# Substitutions in a minibinder against a DUF7768 domain-containing protein

The target was a DUF7768 domain-containing protein from the Parcubacteria group.

Target sequence: MNTERAERVFICVGKDLWNDQARAVARWAALQGYNPIVTAAYYEHFLYSFSDKELSVGQTLGKELVGICDWIWVFPCKDYPLISADMRKEIELAEKYGIKKYFWTPKKIEGIEYWLETYDLMMRLDHILKTPNKK

Starting binder sequence: EEELEELIEEIEEMIPEAEEFIEAYEDLIEFYTKNGDEEFVEFLKDQLEELKTLLKQVKVKKKEVEENMEEEEEEEEEEEEQ

The predicted pose of the binder on its target:
């Protein structure tokens, strides 16, 4: 899996899960050498998520990126339905294009979060090692 | 000197934090081992080994900083005797 280019991974999450949890998974994926495609996070920089029209525009444009990915990673919502209507459309596009699918479990998502916290601690330890012993 | 004392204090705060993470990490690995998720277990073990290595090095670093502070004190004493 470690080729000359990073595998592109479409991050399929429900809107209600987008905040810190989706961002953490994308960060983890990047640190593992994947290229995460996180359309909702991207379009929020210049489209208003509180505007139904602009939200719809972002969702439509984002789905065009499914076909250029090597994977779709699905992160179920916390509450039912675990797969929202918008997520289902992304999954159906991935199936149409023959994109590899992976469904994450809540327990593995917890493992990723713990890995990131430990990674941050390790970065602090590494910084200490690089600090000079002298003035 | 204030910078070295701050470094020692930071190290002393981080060591127990890292040791708690190691214990929690070993429990997490045990959980996934019981559930038969070999790939995720190996992934977690790799990070655990890196954490243990870094912690060991940080403990050595603490001693090196402490020794440097002692050497500076000895040099100051020699200069004052002249």
């Amino acid at each position: 899996m470690n080729t000359e280019r990073a595998e592109r991974v479409f991050i399929c999450v429900g809107k209600d899960l987008w905040n810190d949890q989706a961002r953490a998974v994308a960060r983890w994926a990047a640190l593992q050498g994947y290229n995460p495609i996180v359309t909702a996070a991207y379009y929020e920089h210049f489209l208003y998520s509180f505007s139904d029209k602009e939200l719809s525009v972002g969702q439509t444009l984002g789905k065009e990126l499914v076909g250029i990915c090597d994977w779709i990673w699905v992160f179920p919502c916390k509450d039912y339905p675990l797969i929202s209507a918008d997520m289902r459309k992304e999954i159906e596009l991935a199936e149409k294009y023959g994109i590899k699918k992976y469904f994450w479990t809540p327990k593995k998502i917890e493992g990723i979060e713990y890995w990131l916290e430990t990674y941050d601690l390790m970065m602090r330890l590494d910084h200490i090692l690089k600090t000079p012993n002298k003035k | 000197e204030e910078e070295l004392e701050e470094l020692i204090e930071e190290i002393e705060e981080m060591i127990p934090e890292a040791e708690e993470f190691i214990e929690a990490y070993e429990d997490l690995i045990e959980f996934y081992t019981k559930n038969g998720d070999e790939e995720f277990v190996e992934f977690l073990k790799d990070q655990l080994e890196e954490l243990k290595t870094l912690l060991k090095q940080v403990k050595v670093k603490k001693k090196e900083v402490e020794e440097n502070m002692e050497e500076e004190e000895e040099e100051e004493e020699e200069e004052e005797e002249q």

All structures and binding outcomes here were computed rather than measured, and experiments might disagree.

## Contacts along the target's C-terminal region

The first variant carried K61R. In the binder's second helix, K61 had rested against target I128, L129 and N133, hydrogen-bonding to N133 and the backbone of L129 and T131. The substitution tended to worsen predicted binding relative to the starting design. Arginine still bonded to the target backbone but no longer packed against I128 and L129, and binder E64 and V65 lost contact with target N133. The bulkier group probably fitted this site less well.

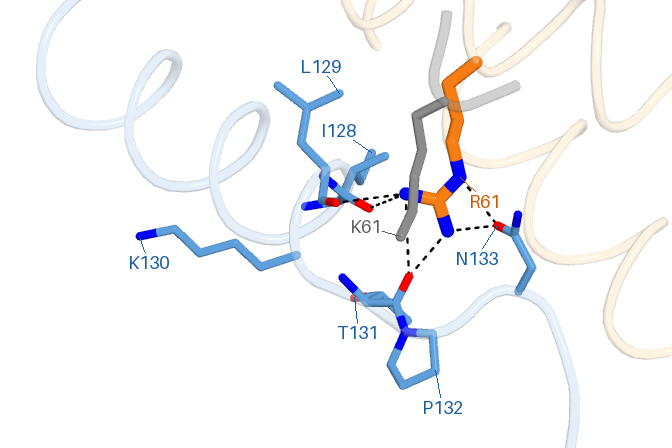
K61R beside target residues I128 to N133, with the old side chain in gray, the new one in orange and the target in blue. The close-ups each come from a single predicted structure, whose polar contacts are dashed; the text counts only contacts that most of the models share.

I11K and F40H were combined next. Binder I11 had touched target I128, while F40 had lain against target K108 and G111. Compared with the current lead, still the starting design, the pair produced far looser predicted binding. The binder could not be placed reliably on the target, so no contacts explained the loss. Polar groups at hydrophobic positions were a plausible cause, though neither substitution was tested alone.

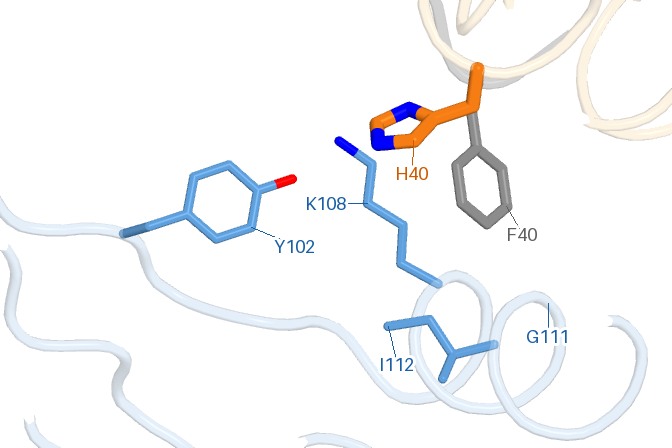
F40H with target Y102, K108, G111 and I112.

I11V and M14V shortened two first-helix side chains, of which I11 had met target I128 and M14 had spanned target R124, L125 and I128. The computed verdict was essentially unchanged binding. Both valines reached I128, and V14 kept L125 but not R124, suggesting that smaller hydrophobic residues sufficed here.

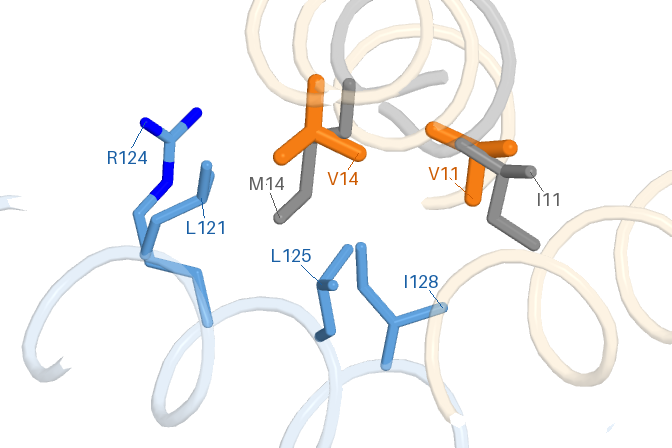
M14V and I11V with target L121, R124, L125 and I128.

Q47V replaced a second-helix glutamine that had contacted target W115, T118 and M122 and hydrogen-bonded to the W115 backbone. This binder was predicted to engage the target more tightly than the current lead, and Q47V was carried forward. Valine packed against W115, and binder Y25 gained a hydrogen bond to target T118. A compact nonpolar group probably suited this largely hydrophobic surface better than an amide, which is costly to remove from water.

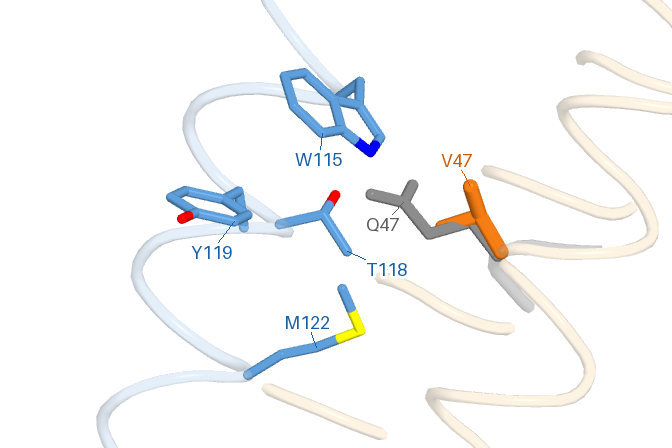
Q47V with target W115, T118, Y119 and M122.

## The face of the binder's first helix

M14F and F21A added one aromatic ring and removed another. Binder M14 had contacted target R124, L125 and I128, and F21 had covered target Y114, E117, T118 and L121. Modelled affinity was lower than that of the current lead. F14 met only target L121, which A21 merely grazed. Either loss of packing could have been responsible.

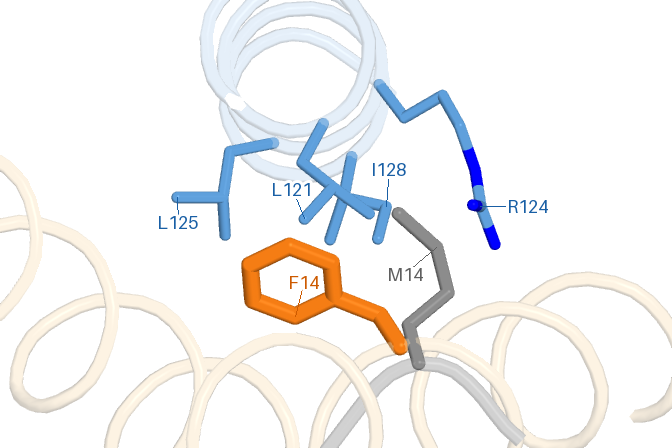
M14F with target L121, R124, L125 and I128.

F31Y and E50Q altered residues that had rested on target K107 and M122, respectively. The variant's predicted affinity probably stayed level with the current lead. Y31 retained the K107 contact, Q50 only brushed M122, and binder E1 gained a salt bridge with target K135. The preserved ring at position 31 presumably did the same work as before.

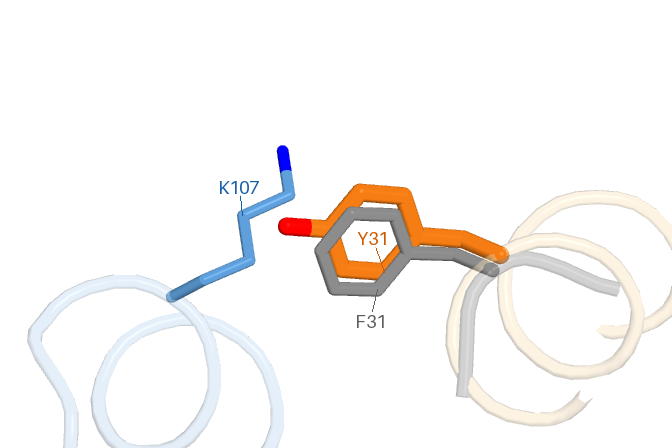
F31Y with target K107.

The next variant combined E17V and F21L. Binder E17 had touched target L121 and formed a salt bridge with R124, while F21 had covered target Y114, E117, T118 and L121. The pair tended to leave predicted binding alone. V17 made little contact, but L21 kept Y114, E117 and T118. Binder E10 took up a salt bridge with R124 and binder M14 reached L121, which may have offset the losses.

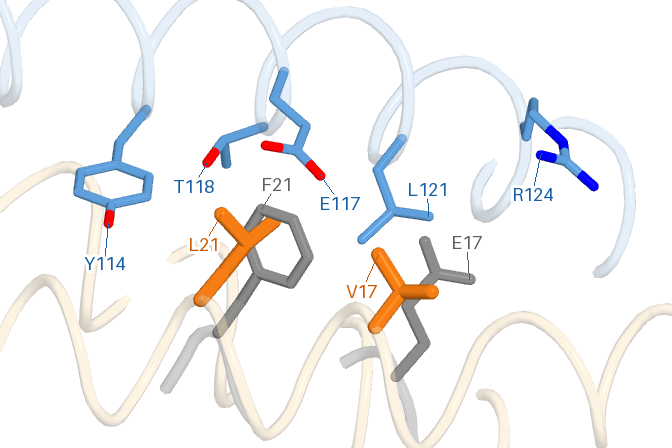
F21L and E17V with target Y114, E117, T118, L121 and R124.

F21M alone replaced the same ring over target Y114, E117, T118 and L121. Compared with the current lead, it produced roughly equivalent modelled binding. Like leucine, methionine retained all of these partners except L121, implying that a sizeable aliphatic side chain could stand in for the aromatic one.

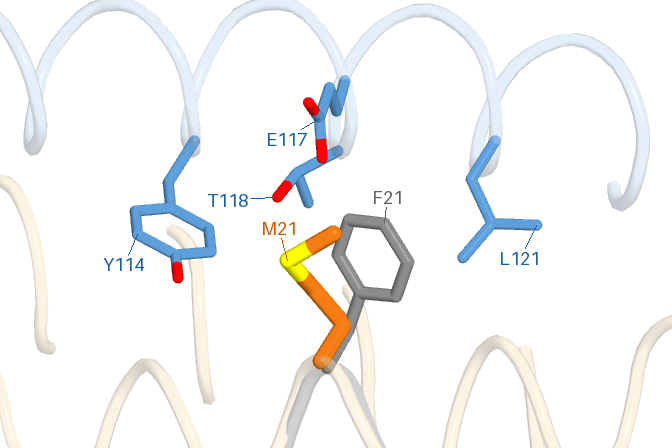
F21M with target Y114, E117, T118 and L121.

E10L and E17L removed two charges, one beside target I128 and the other beside target L121 and paired with R124. The predicted verdict was little change in binding. The leucines kept the I128 and L121 contacts, while the salt bridge disappeared and binder K61 lost hold of target N133. Neither interaction seemed indispensable, although new packing by binder L4 and M14 may have compensated.

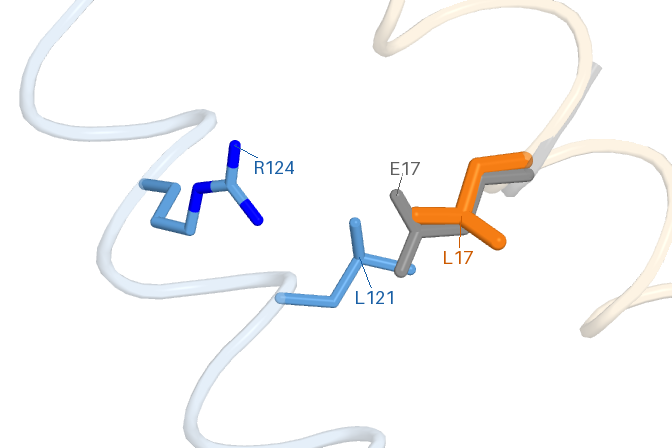
E17L with target L121 and R124.

E17S was paired with Y32F. Binder E17 had engaged target L121 and R124, and binder Y32 had lain against target K107 and K108 while hydrogen-bonding to their backbone. This variant was expected to hold the target more tightly than the current lead, and both substitutions were kept. S17 scarcely reached L121, and F32 preserved the packing without the hydrogen bonds. The contacts offered no clear explanation. The tyrosine hydroxyl may have cost more to desolvate than it returned, but neither substitution was isolated.

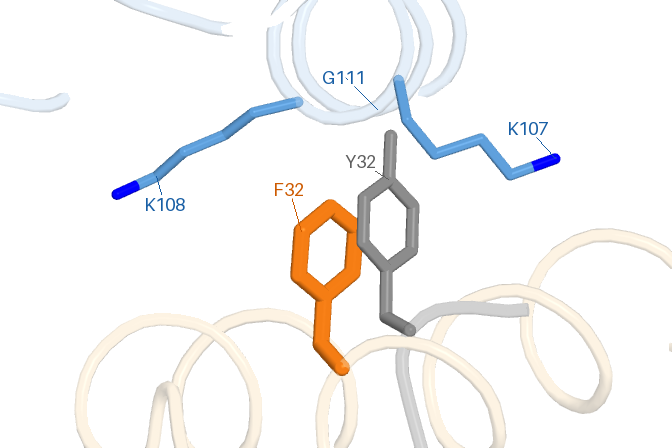
Y32F with target K107, K108 and G111.

## The target's tail and the adjoining helix

L4I changed a residue near the binder's N terminus that had only skimmed target P132, N133 and K134. Computed affinity was similar to that of the current lead. Isoleucine settled against K134, but a contact with this probably mobile tail seemed to be worth little.

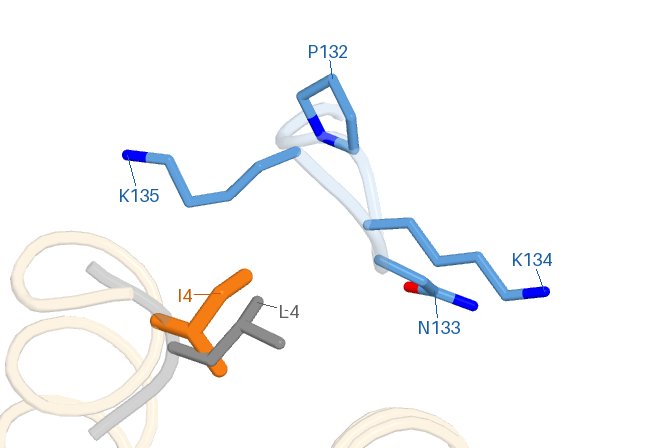
L4I with target P132, N133, K134 and K135.

V47L and K61M both fell in the second helix. Binder V47 had touched target W115, and K61 had contacted target I128, L129 and N133, with hydrogen bonds to N133 and the T131 backbone. Predicted affinity probably sank below that of the current lead. L47 additionally reached target T118 and M122, but binder Y25 lost its bond to T118. M61 kept the packing without the hydrogen bonds, and binder L7 lost contact with target I128 and T131. Loss of the lysine's amino group or crowding at position 47 could have accounted for the decline.

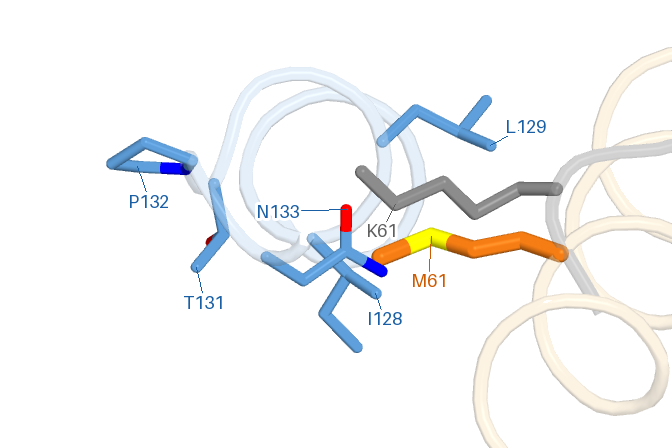
K61M with target I128, L129, T131, P132 and N133.

A24K and V58S placed polar residues where alanine had met target Y114 and valine had met target L125 and L129. Together they tended to leave modelled binding as it was. K24 still packed against Y114, presumably through its aliphatic stem, whereas S58 made only glancing contact. Close packing at position 58 therefore appeared dispensable.

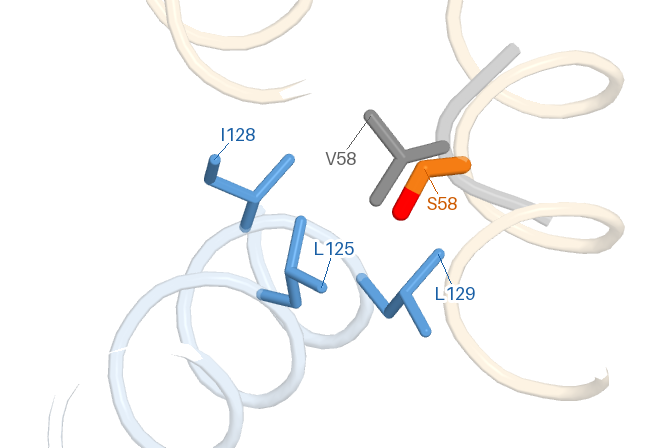
V58S with target L125, I128 and L129.

V58A alone trimmed the valine facing target L125 and L129. Set against the current lead, it gave about equivalent predicted binding. Alanine hardly reached either leucine, supporting the inference that these contacts contributed little.

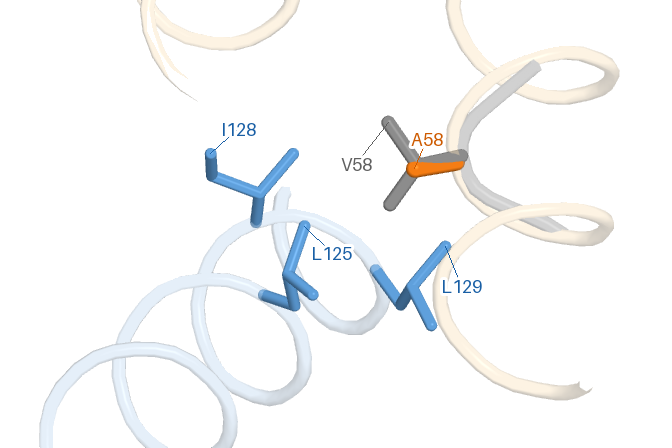
V58A with target L125, I128 and L129.

## The surface around target Y114 and W115

Y25F was combined with N68D. Binder Y25 had packed against target Y114 and T118 and hydrogen-bonded to T118 and the W115 backbone, while N68 had lightly brushed target N133 and K134. The computed verdict was improved binding, and the variant became the current lead. F25 kept only Y114, and D68 rested against K134. Binder L4, L28 and L44 gained contacts with target N133, E110 and W115, respectively, although binder F21 lost target L121 and binder E50 lost target M122. Removing the hydroxyl may have let the helices resettle, and aspartate may have suited the lysine-bearing tail, but their contributions could not be separated.

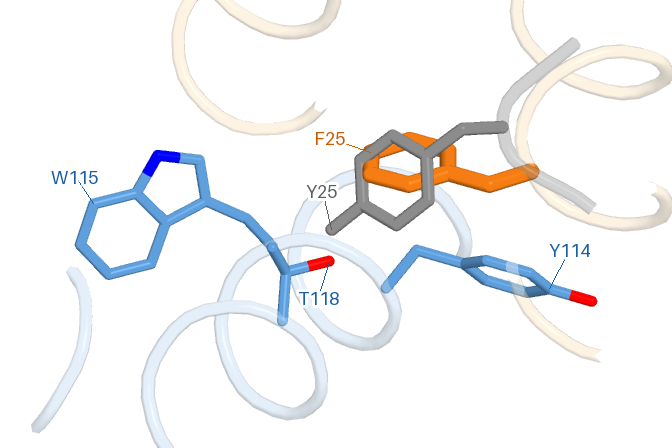
Y25F with target Y114, W115 and T118, with the previous binder superimposed on the new pose.

F43R and E71Q replaced a ring that had contacted target W28, Q32 and W115 and a glutamate that had grazed target K134. This binder was predicted to engage the target about as tightly as the current lead. R43 kept the W28 and Q32 packing and hydrogen-bonded to Q32 and, through its backbone, to W115. Q71 had no persistent partner. The new polar bonds may have balanced the loss of the ring.

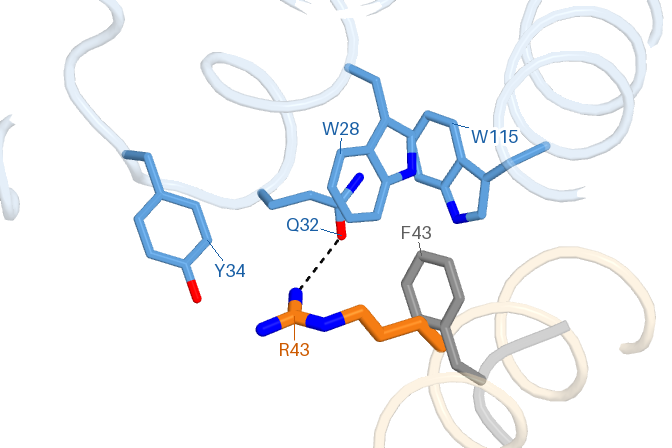
F43R with target W28, Q32, Y34 and W115.

F21S and V58L altered residues that had covered target Y114, E117 and T118 and target L125, I128 and L129, respectively. Expected affinity was lower than that of the current lead. S21 hydrogen-bonded to T118 but gave up the ring's packing, and L58 retained only L125. Lost bulk at position 21 would fit the earlier alanine, leucine and methionine variants, although a poor fit of L58 was not excluded.

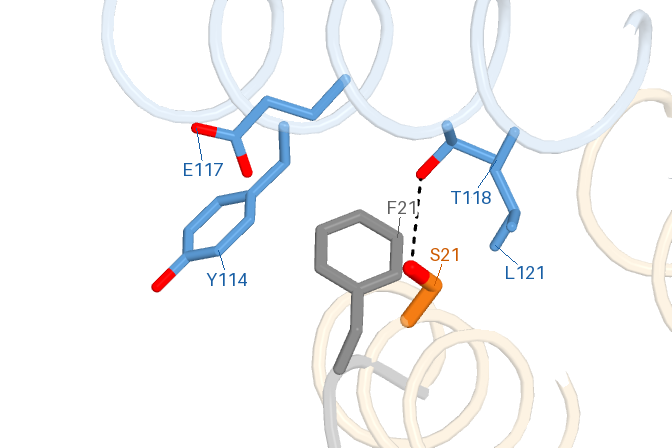
F21S with target Y114, E117, T118 and L121.

F40L and L51F exchanged residue types within the second helix. Binder F40 had lain against target K108 and G111, and L51 against target T118, L121 and M122. The variant's modelled affinity fell far below that of the current lead. L40 lost G111, F51 added target L125, and binder E64 lost its hydrogen bond to target N133. Leucine may have covered the glycine poorly, or the larger F51 may have disturbed the fit despite its added contact.

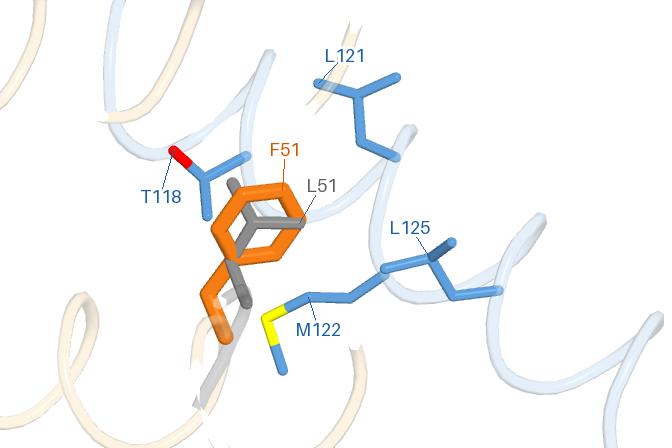
L51F with target T118, L121, M122 and L125.

F40A alone removed the ring from target K108 and G111. It tended to worsen predicted binding. Alanine made no lasting contact, and binder L44 lost its contact with target W115. Because glycine has no side chain, G111 probably left a shallow hollow that phenylalanine could fill and alanine could not.

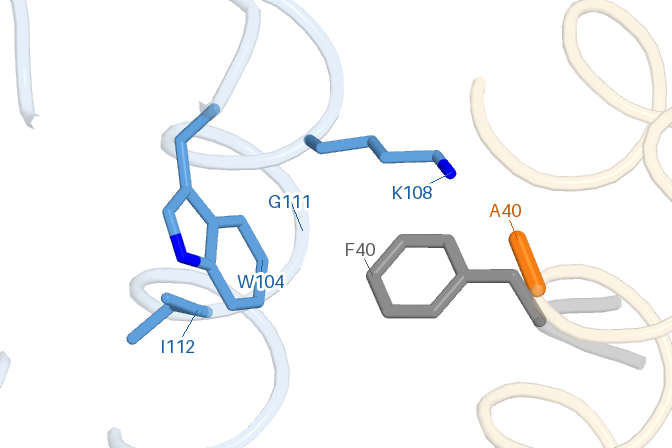
F40A with target W104, K108, G111 and I112.

## The interface as a whole

The best design carried Q47V, E17S, Y32F, Y25F and N68D. It was predicted to bind far better than the starting design, with a confidently modelled interface.

Final binder sequence: EEELEELIEEIEEMIPSAEEFIEAFEDLIEFFTKNGDEEFVEFLKDVLEELKTLLKQVKVKKKEVEEDMEEEEEEEEEEEEQ

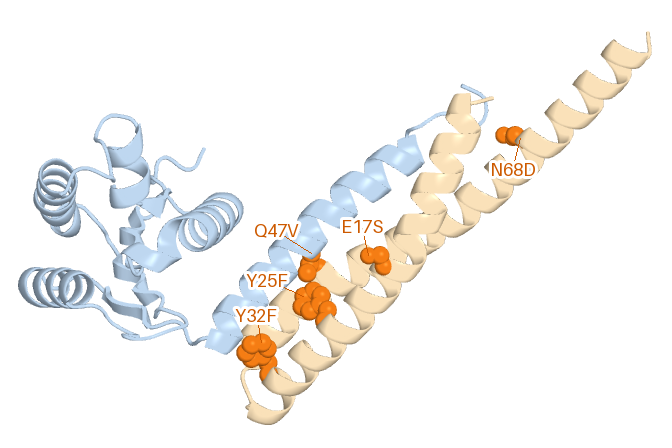
The whole final complex, with the target in pale blue, the binder in pale orange and the side chains that differ from the start as orange spheres.

The predictions favored a largely hydrophobic two-helix face laid along the target from K107 to L129. They preferred phenylalanine at binder position 40, over target K108 and G111, and a compact valine at 47, against target W115. Position 21 appeared to need a sizeable nonpolar residue, whether phenylalanine, leucine or methionine, over target Y114, E117 and T118. Phenylalanine in place of tyrosine at 25 and 32 accompanied predicted gains, though only alongside N68D and E17S, respectively. Each accepted variant gave up hydrogen bonding by a substituted residue, suggesting that such bonds were not in themselves an advantage on this surface. Where the target's helix ended, however, the predictions favored lysine at binder position 61, which both packed against the target and bonded to its backbone.

Predicted binding tolerated valine at binder positions 11 and 14, arginine at 43, smaller residues at 58 and loss of the salt bridge from 17. The predictions argued against shrinking F40 or replacing K61 with arginine. On the less certain evidence of paired substitutions, they also disfavored very small residues at 21, polar residues at 11 and 40, methionine at 61, and added bulk at 14, 47, 51 or 58.